# Fitting a nanobody to the acidic helix of a CRM domain

How do you grip a helix that mixes negative charges with small hydrophobic side chains? Glutamates resist burial unless something replaces the water around them, while alanines and valines offer little to hold. This site on a CRM domain-containing protein from Amylolactobacillus has both. Every structure and binding outcome below is computed, not measured.

The target: MLNGKQKRYLRSLAMKQRATMQVGKAGITEAVIKQLQNEIEKNELLKISLLQNTVVEPAEVQVEIQATDATIEFVQKIGRNMVFYKRATEPKNRNISAHVGKLK

The starting nanobody: QVQLQESGGGLVQAGGSLRLSCAASGSSIENYVVGWYRQAPGKQRELVAHSQKGKPPNYADSVKGRFTISRDNAKNTVYLQMNSLKPEDTAVYYCNALIRRRGESAKAYWGQGTQVTVSS

Computed backbone of the complex, before any changes:
Amino acid sequence: MLNGKQKRYLRSLAMKQRATMQVGKAGITEAVIKQLQNEIEKNELLKISLLQNTVVEPAEVQVEIQATDATIEFVQKIGRNMVFYKRATEPKNRNISAHVGKLK
Amino acid sequence: QVQLQESGGGLVQAGGSLRLSCAASGSSIENYVVGWYRQAPGKQRELVAHSQKGKPPNYADSVKGRFTISRDNAKNTVYLQMNSLKPEDTAVYYCNALIRRRGESAKAYWGQGTQVTVSS
């Protein structure tokens, strides 16, 4: 579970990132879940964009993602963007989590 | 399928407590991700808490330490204990049960909502 310092660090990183995934009218499909899992494993920090034509509530998106993997942490929502974090299972991908772990 | 019915809302003074209940029927909710959401007038519905079997509960930052989600599987019921209530907690509170079966999109079931009003 992330503390306040860790969340502030992740939010600062996310401000400079572009969304790498989009969620459209179909919502959180099996394909979206698979893509999300691959992206968050590589990069640890995932920013998604909820397209304007989606009818899915942001809170539902958060729950669906965390139901897939409860270790995924919700970092923030800014407008139509949502930011998630997960420590990578492969050590070679643990760039962000290496710094997060030092923030106590 | 699953039908959800909330109860326990009402008017309470700031600093007070309420306990919301969500009775489920049609199916056991033991293997569902269950949660509480709220919506204030003119605002988007937001997640308050969710609970998944075998995992620690997740809470919105604004309620952490004040609210507790729990389950009673024998009664097929989900609870939200709300302590140290603030006027900002005023909203309609909704219960949600979500399940994903292999190879399918998740299915979500909603209750009708119960009003919580916190007066200053």
């Amino acid at each position: 579970m992330l503390n306040g310092k860790q969340k502030r660090y992740l939010r600062s990183l996310a401000m400079k990132q572009r969304a790498t995934m989009q969620v459209g009218k179909a919502g959180i499909t099996e394909a979206v879940i698979k893509q999300l899992q691959n992206e968050i494993e590589k990069n640890e920090l995932l920013k998604i964009s909820l397209l304007q034509n989606t009818v899915v509530e942001p809170a539902e998106v958060q729950v669906e993602i965390q139901a897939t993997d409860a270790t995924i942490e919700f970092v923030q929502k800014i407008g139509r963007n949502m930011v998630f974090y997960k420590r990578a299972t492969e050590p070679k991908n643990r760039n962000i989590s290496a710094h997060v772990g030092k923030l106590k | 399928q699953v039908q959800l019915q909330e109860s326990g809302g009402g008017l309470v003074q700031a600093g007070g407590s309420l306990r919301l209940s969500c009775a489920a029927s049609g199916s056991s909710i033991e293997n569902y991700v269950v949660g509480w959401y709220r919506q204030a007038p003119g605002k988007q519905r937001e997640l308050v808490a969710h609970s998944q079997k075998g995992k620690p509960p997740n809470y919105a930052d604004s309620v952490k330490g004040r609210f507790t989600i729990s389950r009673d599987n024998a009664k097929n019921t989900v609870y939200l204990q709300m302590n140290s209530l603030k006027p900002e907690d005023t909203a309609v509170y909704y219960c949600n049960a979500l399940i994903r079966r292999r190879g399918e999109s998740a299915k979500a079931y909603w209750g009708q909502g119960t009003q919580v009003t916190v007066s200053s």

Numbering is sequential along each chain, with no antibody scheme applied. The target's helix displays E60, V63, E64, Q66, A67 and T68, with I28, T29, E30 and V56 nearby. At the start, the nanobody's L47 and H50 rest on V63, and its R100 forms a salt bridge with E64. Each mutant is compared with the parent, the best design so far, and all replacements are in the nanobody.

## CDR2 and CDR3 along the helix

Q52Y+R101Y+G103Y ranks worse than the starting design. In the parent, CDR2's Q52 grazes the target's Q66, A67 and A70, while in CDR3, G103 brushes E30 and R101 has no steady partner. Tyrosines could supply more surface, but the mutant cannot be placed reliably on the target, so the cause is unclear.

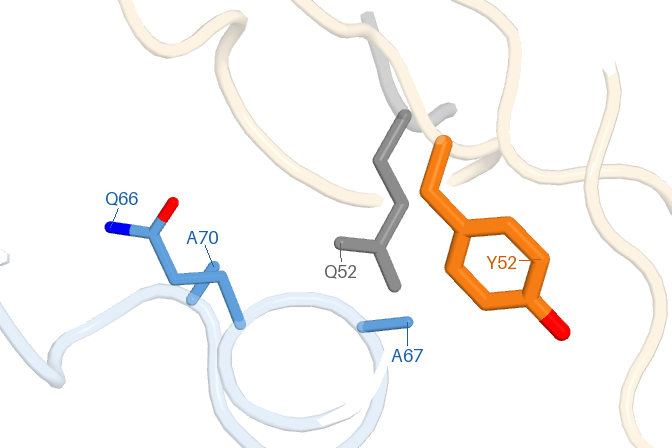
Q52Y beside the target's Q66, A67 and A70, with the old side chain gray, the new one orange and target residues blue. Only one of the repeated predictions is pictured each time, with dashes for its possible hydrogen bonds; the text follows the consensus of the predictions, so the two can differ.

L98R+S105N also comes out behind in the prediction. The parent's L98 lies against the target's E64, and S105 skims I28 and T29. Arginine looks suited to an acidic neighbor, yet no dependable pose emerges.

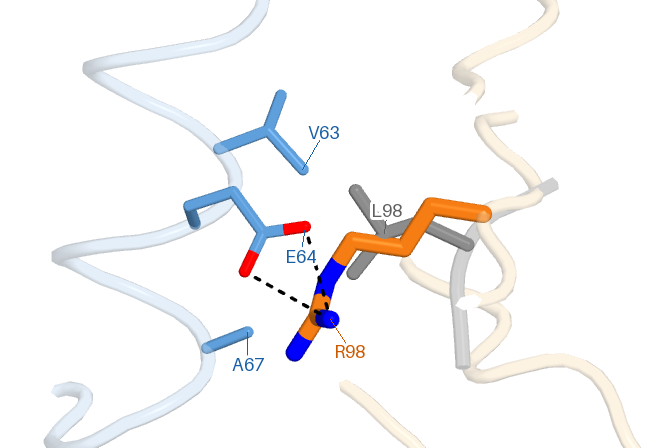
L98R with the target's V63, E64 and A67.

With Q52Y+L98R+R101Y, predicted affinity rises sharply. The nanobody shifts: Y52 settles on the target's A67, R98 lies against E60, and Y101 covers E30 and I33 while its backbone hydrogen-bonds to E64. Elsewhere, CDR2 gains contacts with Q66, T68 and A70. Each replacement has already appeared in a losing mutant, so the combination seems to matter. This becomes the parent.

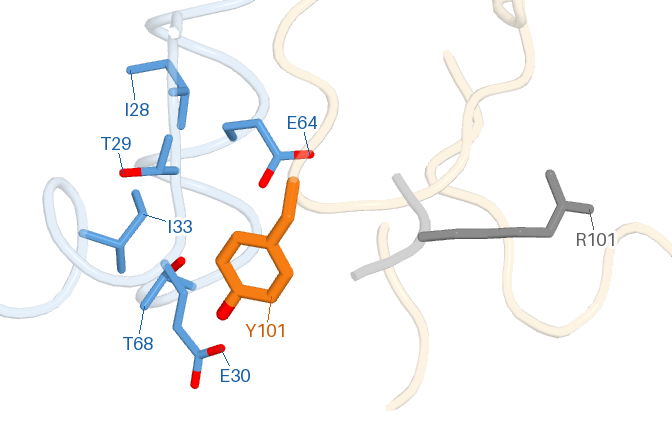
R101Y with the target's E30, I33 and E64, the old binder laid onto the new pose.

H50T+Y52V ranks far worse. The parent's H50 touches the target's V63 and hydrogen-bonds to Q66, while Y52 covers A67. No credible complex remains, perhaps because the shorter side chains cannot reach the helix.

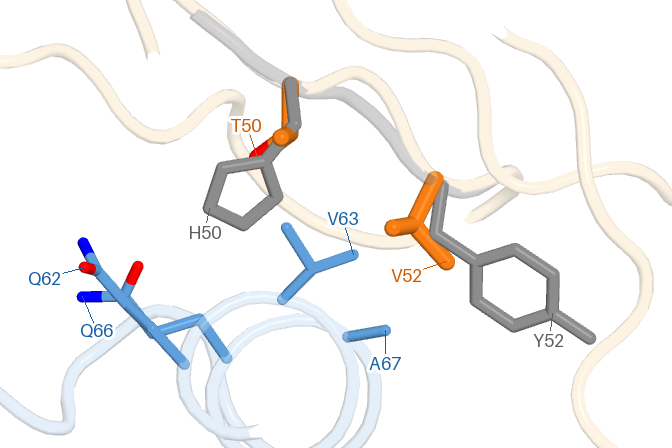
H50T+Y52V near the target's V63, Q66 and A67, laid onto the parent's pose.

Y52G+R100I+G103R is expected to be a much weaker binder, with no settled pose. It removes the ring over the target's A67, along with R100's salt bridge to E64 and hydrogen bond to T68. Either loss could matter, as could the added arginine.

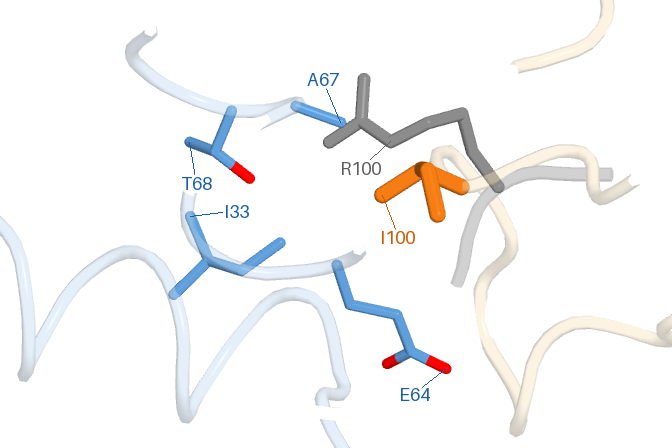
R100I with the target's E64, A67 and T68.

Predicted affinity falls steeply for R100I+S105L as well, and the pose is uncertain. Since the parent's S105 has no lasting contact, suspicion falls on position 100, where isoleucine cannot pair with the target's E64 or T68.

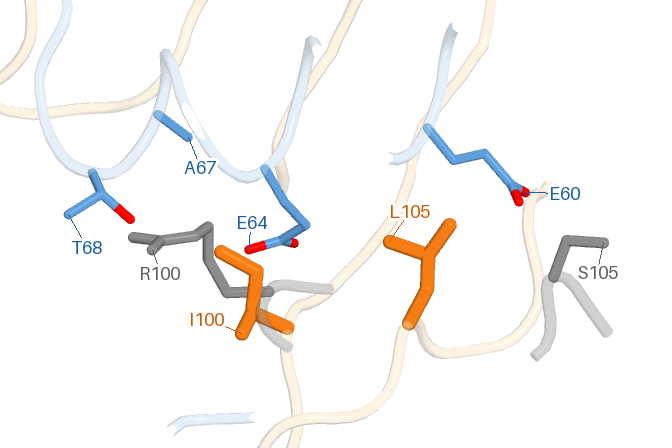
R100I+S105L near the target's E64, A67 and T68, laid onto the parent's pose.

## Between the helix and the neighboring loops

G103Y comes out ahead in the prediction and is carried forward. Glycine only grazed the target's A26, whereas tyrosine reaches I28, V56 and E60 and hydrogen-bonds to E64. A hydrophobic ring with a polar tip seems well matched to this mixed patch. The new parent differs from the losing triple-tyrosine mutant only by L98R, which shows that the arginine matters in this setting.

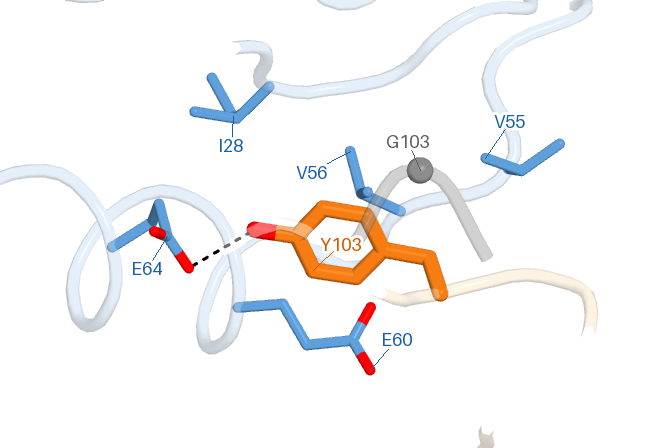
G103Y with the target's I28, V56, E60 and E64, the old binder laid onto the new pose.

Y101L+Y103D ranks much worse. L101 keeps the backbone hydrogen bond to the target's E64 but gives up the tyrosine's spread across I28, T29, E30 and I33. D103 finds no stable partner, plausibly because it is short and repelled by the glutamates.

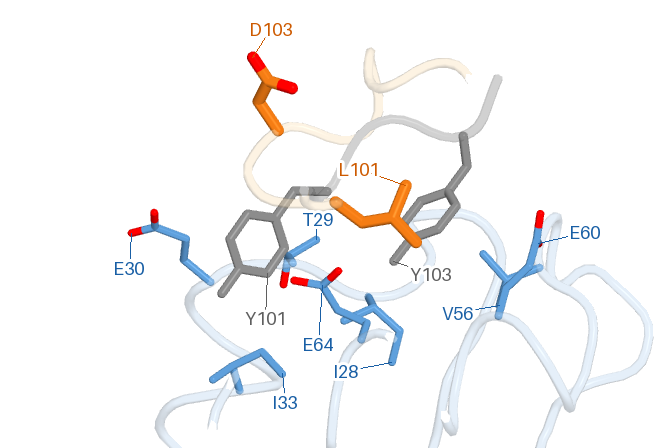
Y101L+Y103D with the target's I28, T29, E30, I33, E60 and E64.

## The middle of the helix

H50R alone sends predicted affinity sharply down. Histidine sat against the target's V63 and hydrogen-bonded to Q66, and arginine yields no trustworthy pose. Even on an acidic helix, this spot may be too tight or too hydrophobic for a long, charged side chain.

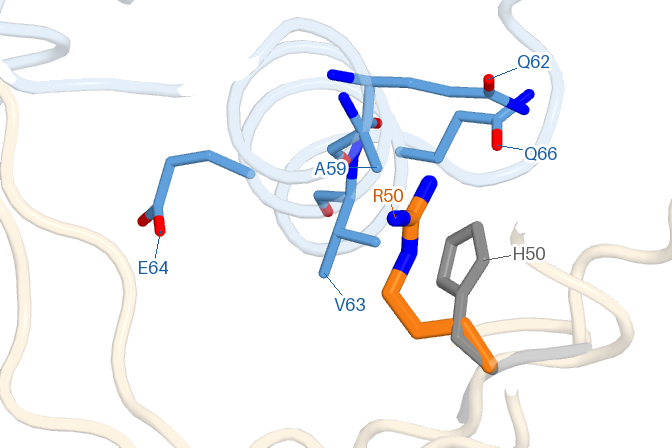
H50R near the target's V63 and Q66, laid onto the parent's pose.

R100S+Y101L+E104I comes out far behind in the prediction, without a convincing pose. The parent's E104 hardly engages the target, so the likelier costs are the arginine that pairs with E64 and the ring that covers I28, T29, E30 and I33.

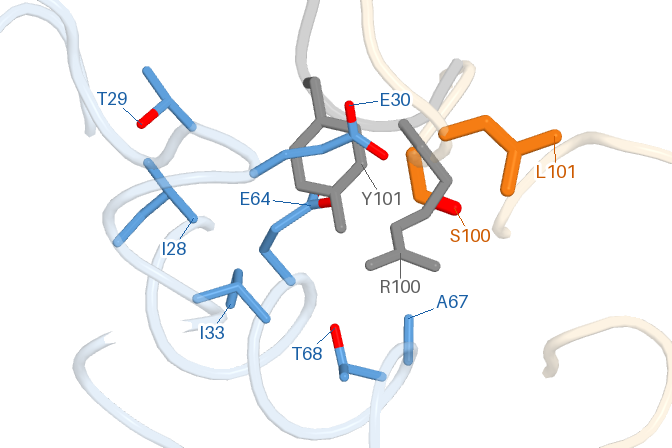
R100S and Y101L near the target's E30, I33, E64 and T68, laid onto the parent's pose.

A much weaker binder is also expected from R100T+Y103D. Both original side chains bond to the target's E64. Threonine cannot supply the salt bridge and aspartate brings a like charge, which may explain why no clear docking arrangement survives.

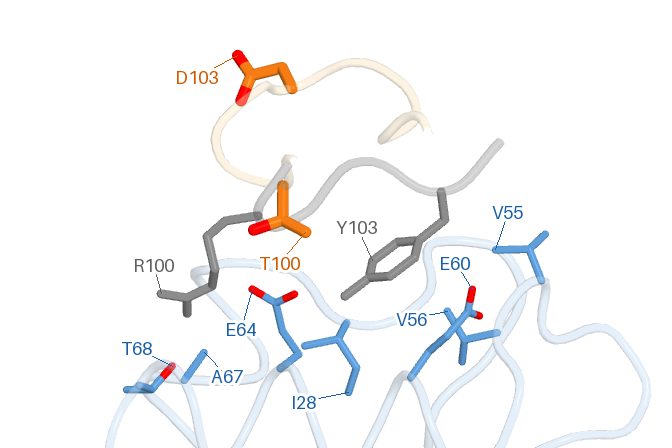
R100T+Y103D near the target's I28, V56, E60 and E64, laid onto the parent's pose.

Y52F+R100K ranks far worse, although it keeps both ring and charge. There is no reliable pose to inspect. Lysine may be unable to span the target's E64 and T68 as arginine does, but the lost hydroxyl over A67 could also contribute.

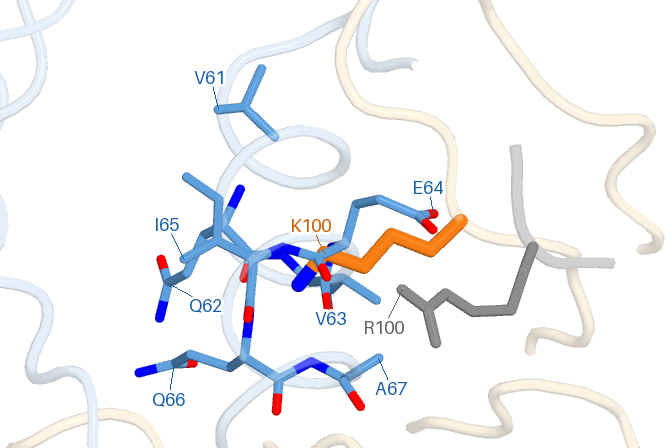
R100K near the target's V63, E64 and A67, laid onto the parent's pose.

## CDR3 around E60 and E64

Predicted affinity rises with P57G+E104G, which becomes the parent. Position 57 has no steady contact before or after. E104 only skimmed the target's K25, A26 and V55, while G104 makes a backbone hydrogen bond to E60. The nanobody's K55 also gains a bond to the A67 backbone, though Y101 leaves I33. Less negative charge and freer loops may both help, but the replacements cannot be credited separately.

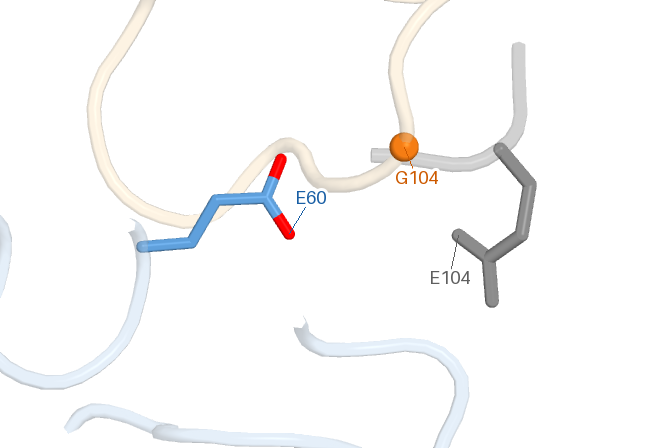
E104G with the target's E60, the old binder laid onto the new pose.

R100Y, on its own, ranks far worse and leaves the pose unresolved. Tyrosine offers surface and a hydroxyl but cannot reproduce the salt bridge to the target's E64. This is direct evidence that the predictions favor arginine here.

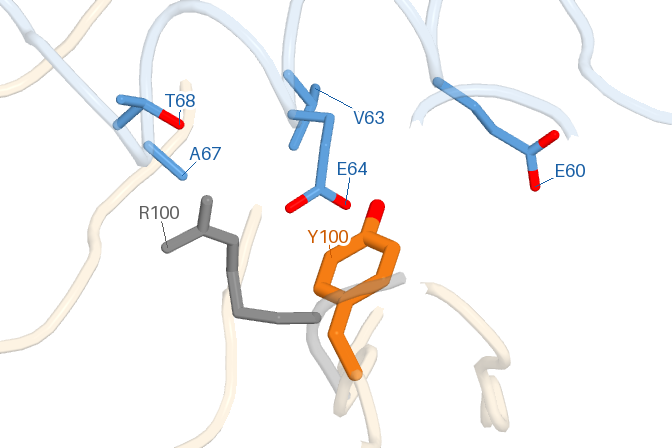
R100Y near the target's E64, A67 and T68, laid onto the parent's pose.

P56M+Y101H falls well behind in the prediction. Like the proline, M56 merely brushes the target's A70. H101 retains the backbone bond to E64 but loses the tyrosine's packing on T29, E30 and E64, suggesting that the smaller ring covers too little. The nanobody's N58 also lets go of A70, and its K64 loses a salt bridge with the target's E73.

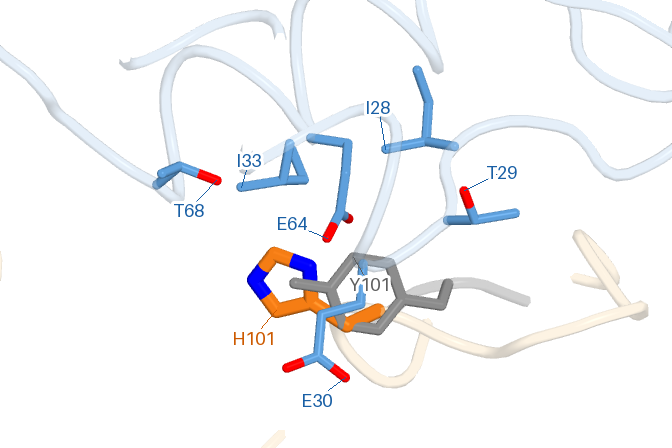
Y101H with the target's T29, E30 and E64.

For Y101K+Y103G, predicted affinity drops a long way. K101 holds no steady contact despite the nearby acids. G103 makes a backbone hydrogen bond to the target's E30, but the ring's contacts with I28, V56, E60 and E64 are gone. The pose shifts and Y52 comes off A67, so the two CDR3 rings may help position the whole nanobody.

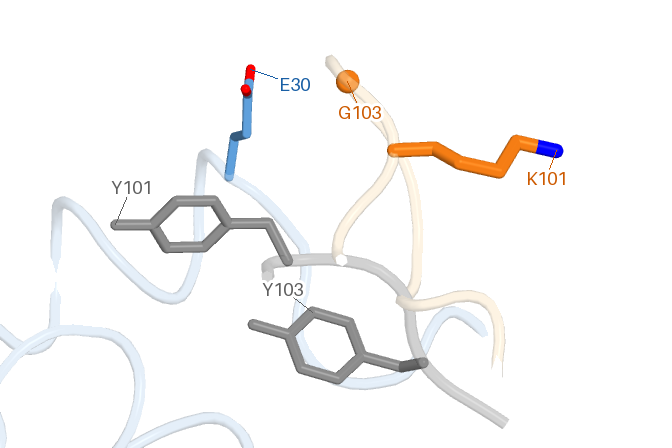
Y101K+Y103G with the target's E30, the old binder laid onto the new pose.

N58D+Y103Q+G104F is expected to bind far more weakly, and no pose is well supported. The parent's N58 hydrogen-bonds to the target's A70 backbone, Y103 lies on I28 and V56, and G104 bonds to E60. Added negative charge, the missing tyrosine or crowding at 104 could each be responsible.

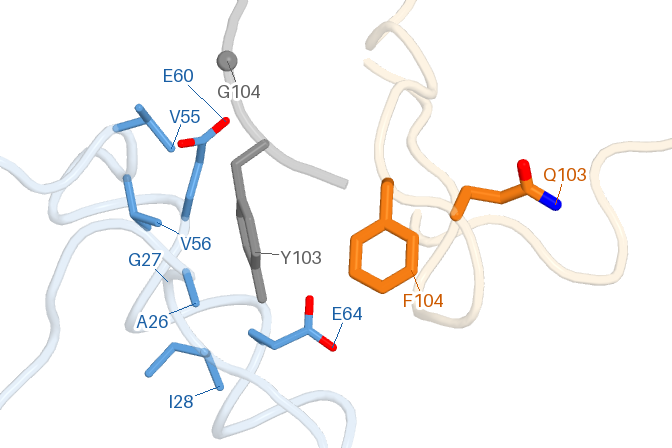
Y103Q and G104F near the target's I28, V56, E60 and E64, laid onto the parent's pose.

R100L+Y103R ranks worse. L100 still rests on the target's E64 and A67 but loses the salt bridge and the bond to T68. R103 touches A26 instead of the tyrosine's patch. The nanobody's R98 switches its salt bridge from E60 to E64, perhaps compensating in part, while G104 loses its bond to E60.

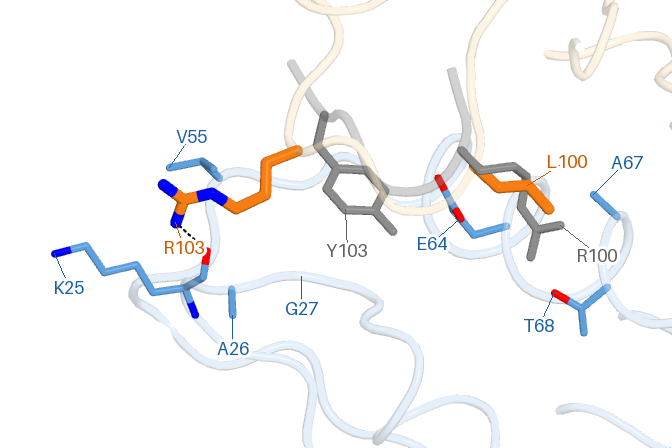
R100L+Y103R with the target's A26, E64, A67 and T68.

## What this target wants

The best design carries Q52Y+P57G+L98R+R101Y+G103Y+E104G. It ranks far better than the start, and its interface is predicted with confidence.

Its sequence: QVQLQESGGGLVQAGGSLRLSCAASGSSIENYVVGWYRQAPGKQRELVAHSYKGKPGNYADSVKGRFTISRDNAKNTVYLQMNSLKPEDTAVYYCNARIRYRYGSAKAYWGQGTQVTVSS

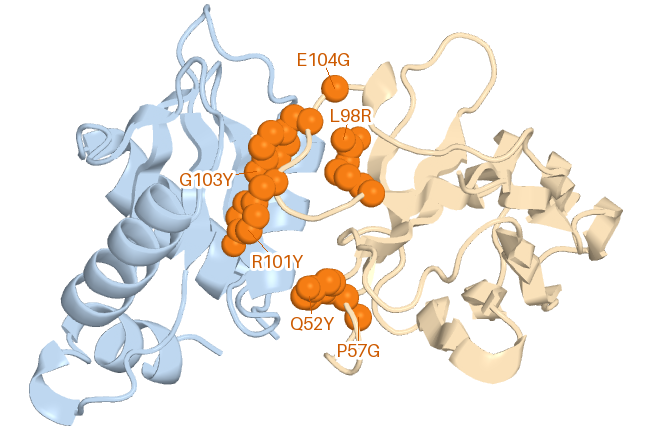
The final complex, with the target pale blue, the binder pale orange and side chains that differ from the start as orange spheres.

The predictions favor arginines at nanobody positions 98 and 100, paired with the target's E60 and E64. Beside them, they favor tyrosines at 101, over T29 and E30, and at 103, against I28 and V56, both also hydrogen-bonding to E64. Glycine at 104, gained together with glycine at 57, lets the backbone meet E60.

Along the rest of the helix, the favored design keeps the nanobody's V33, L47 and H50 on the target's V63, Y52 on A67, and K55 and N58 bonded to the backbone. The evidence is most direct for H50, R98, R100 and Y103, since the other tested positions changed only in groups.

The predictions argue against replacing R100, shrinking the tyrosines or putting aspartate at 103. They also discourage adding positive charge indiscriminately: mutants with arginine at 50 or 103, or lysine at 101, all rank worse. Charge appears to help where it meets a particular glutamate, with aromatic rings covering the surface around it.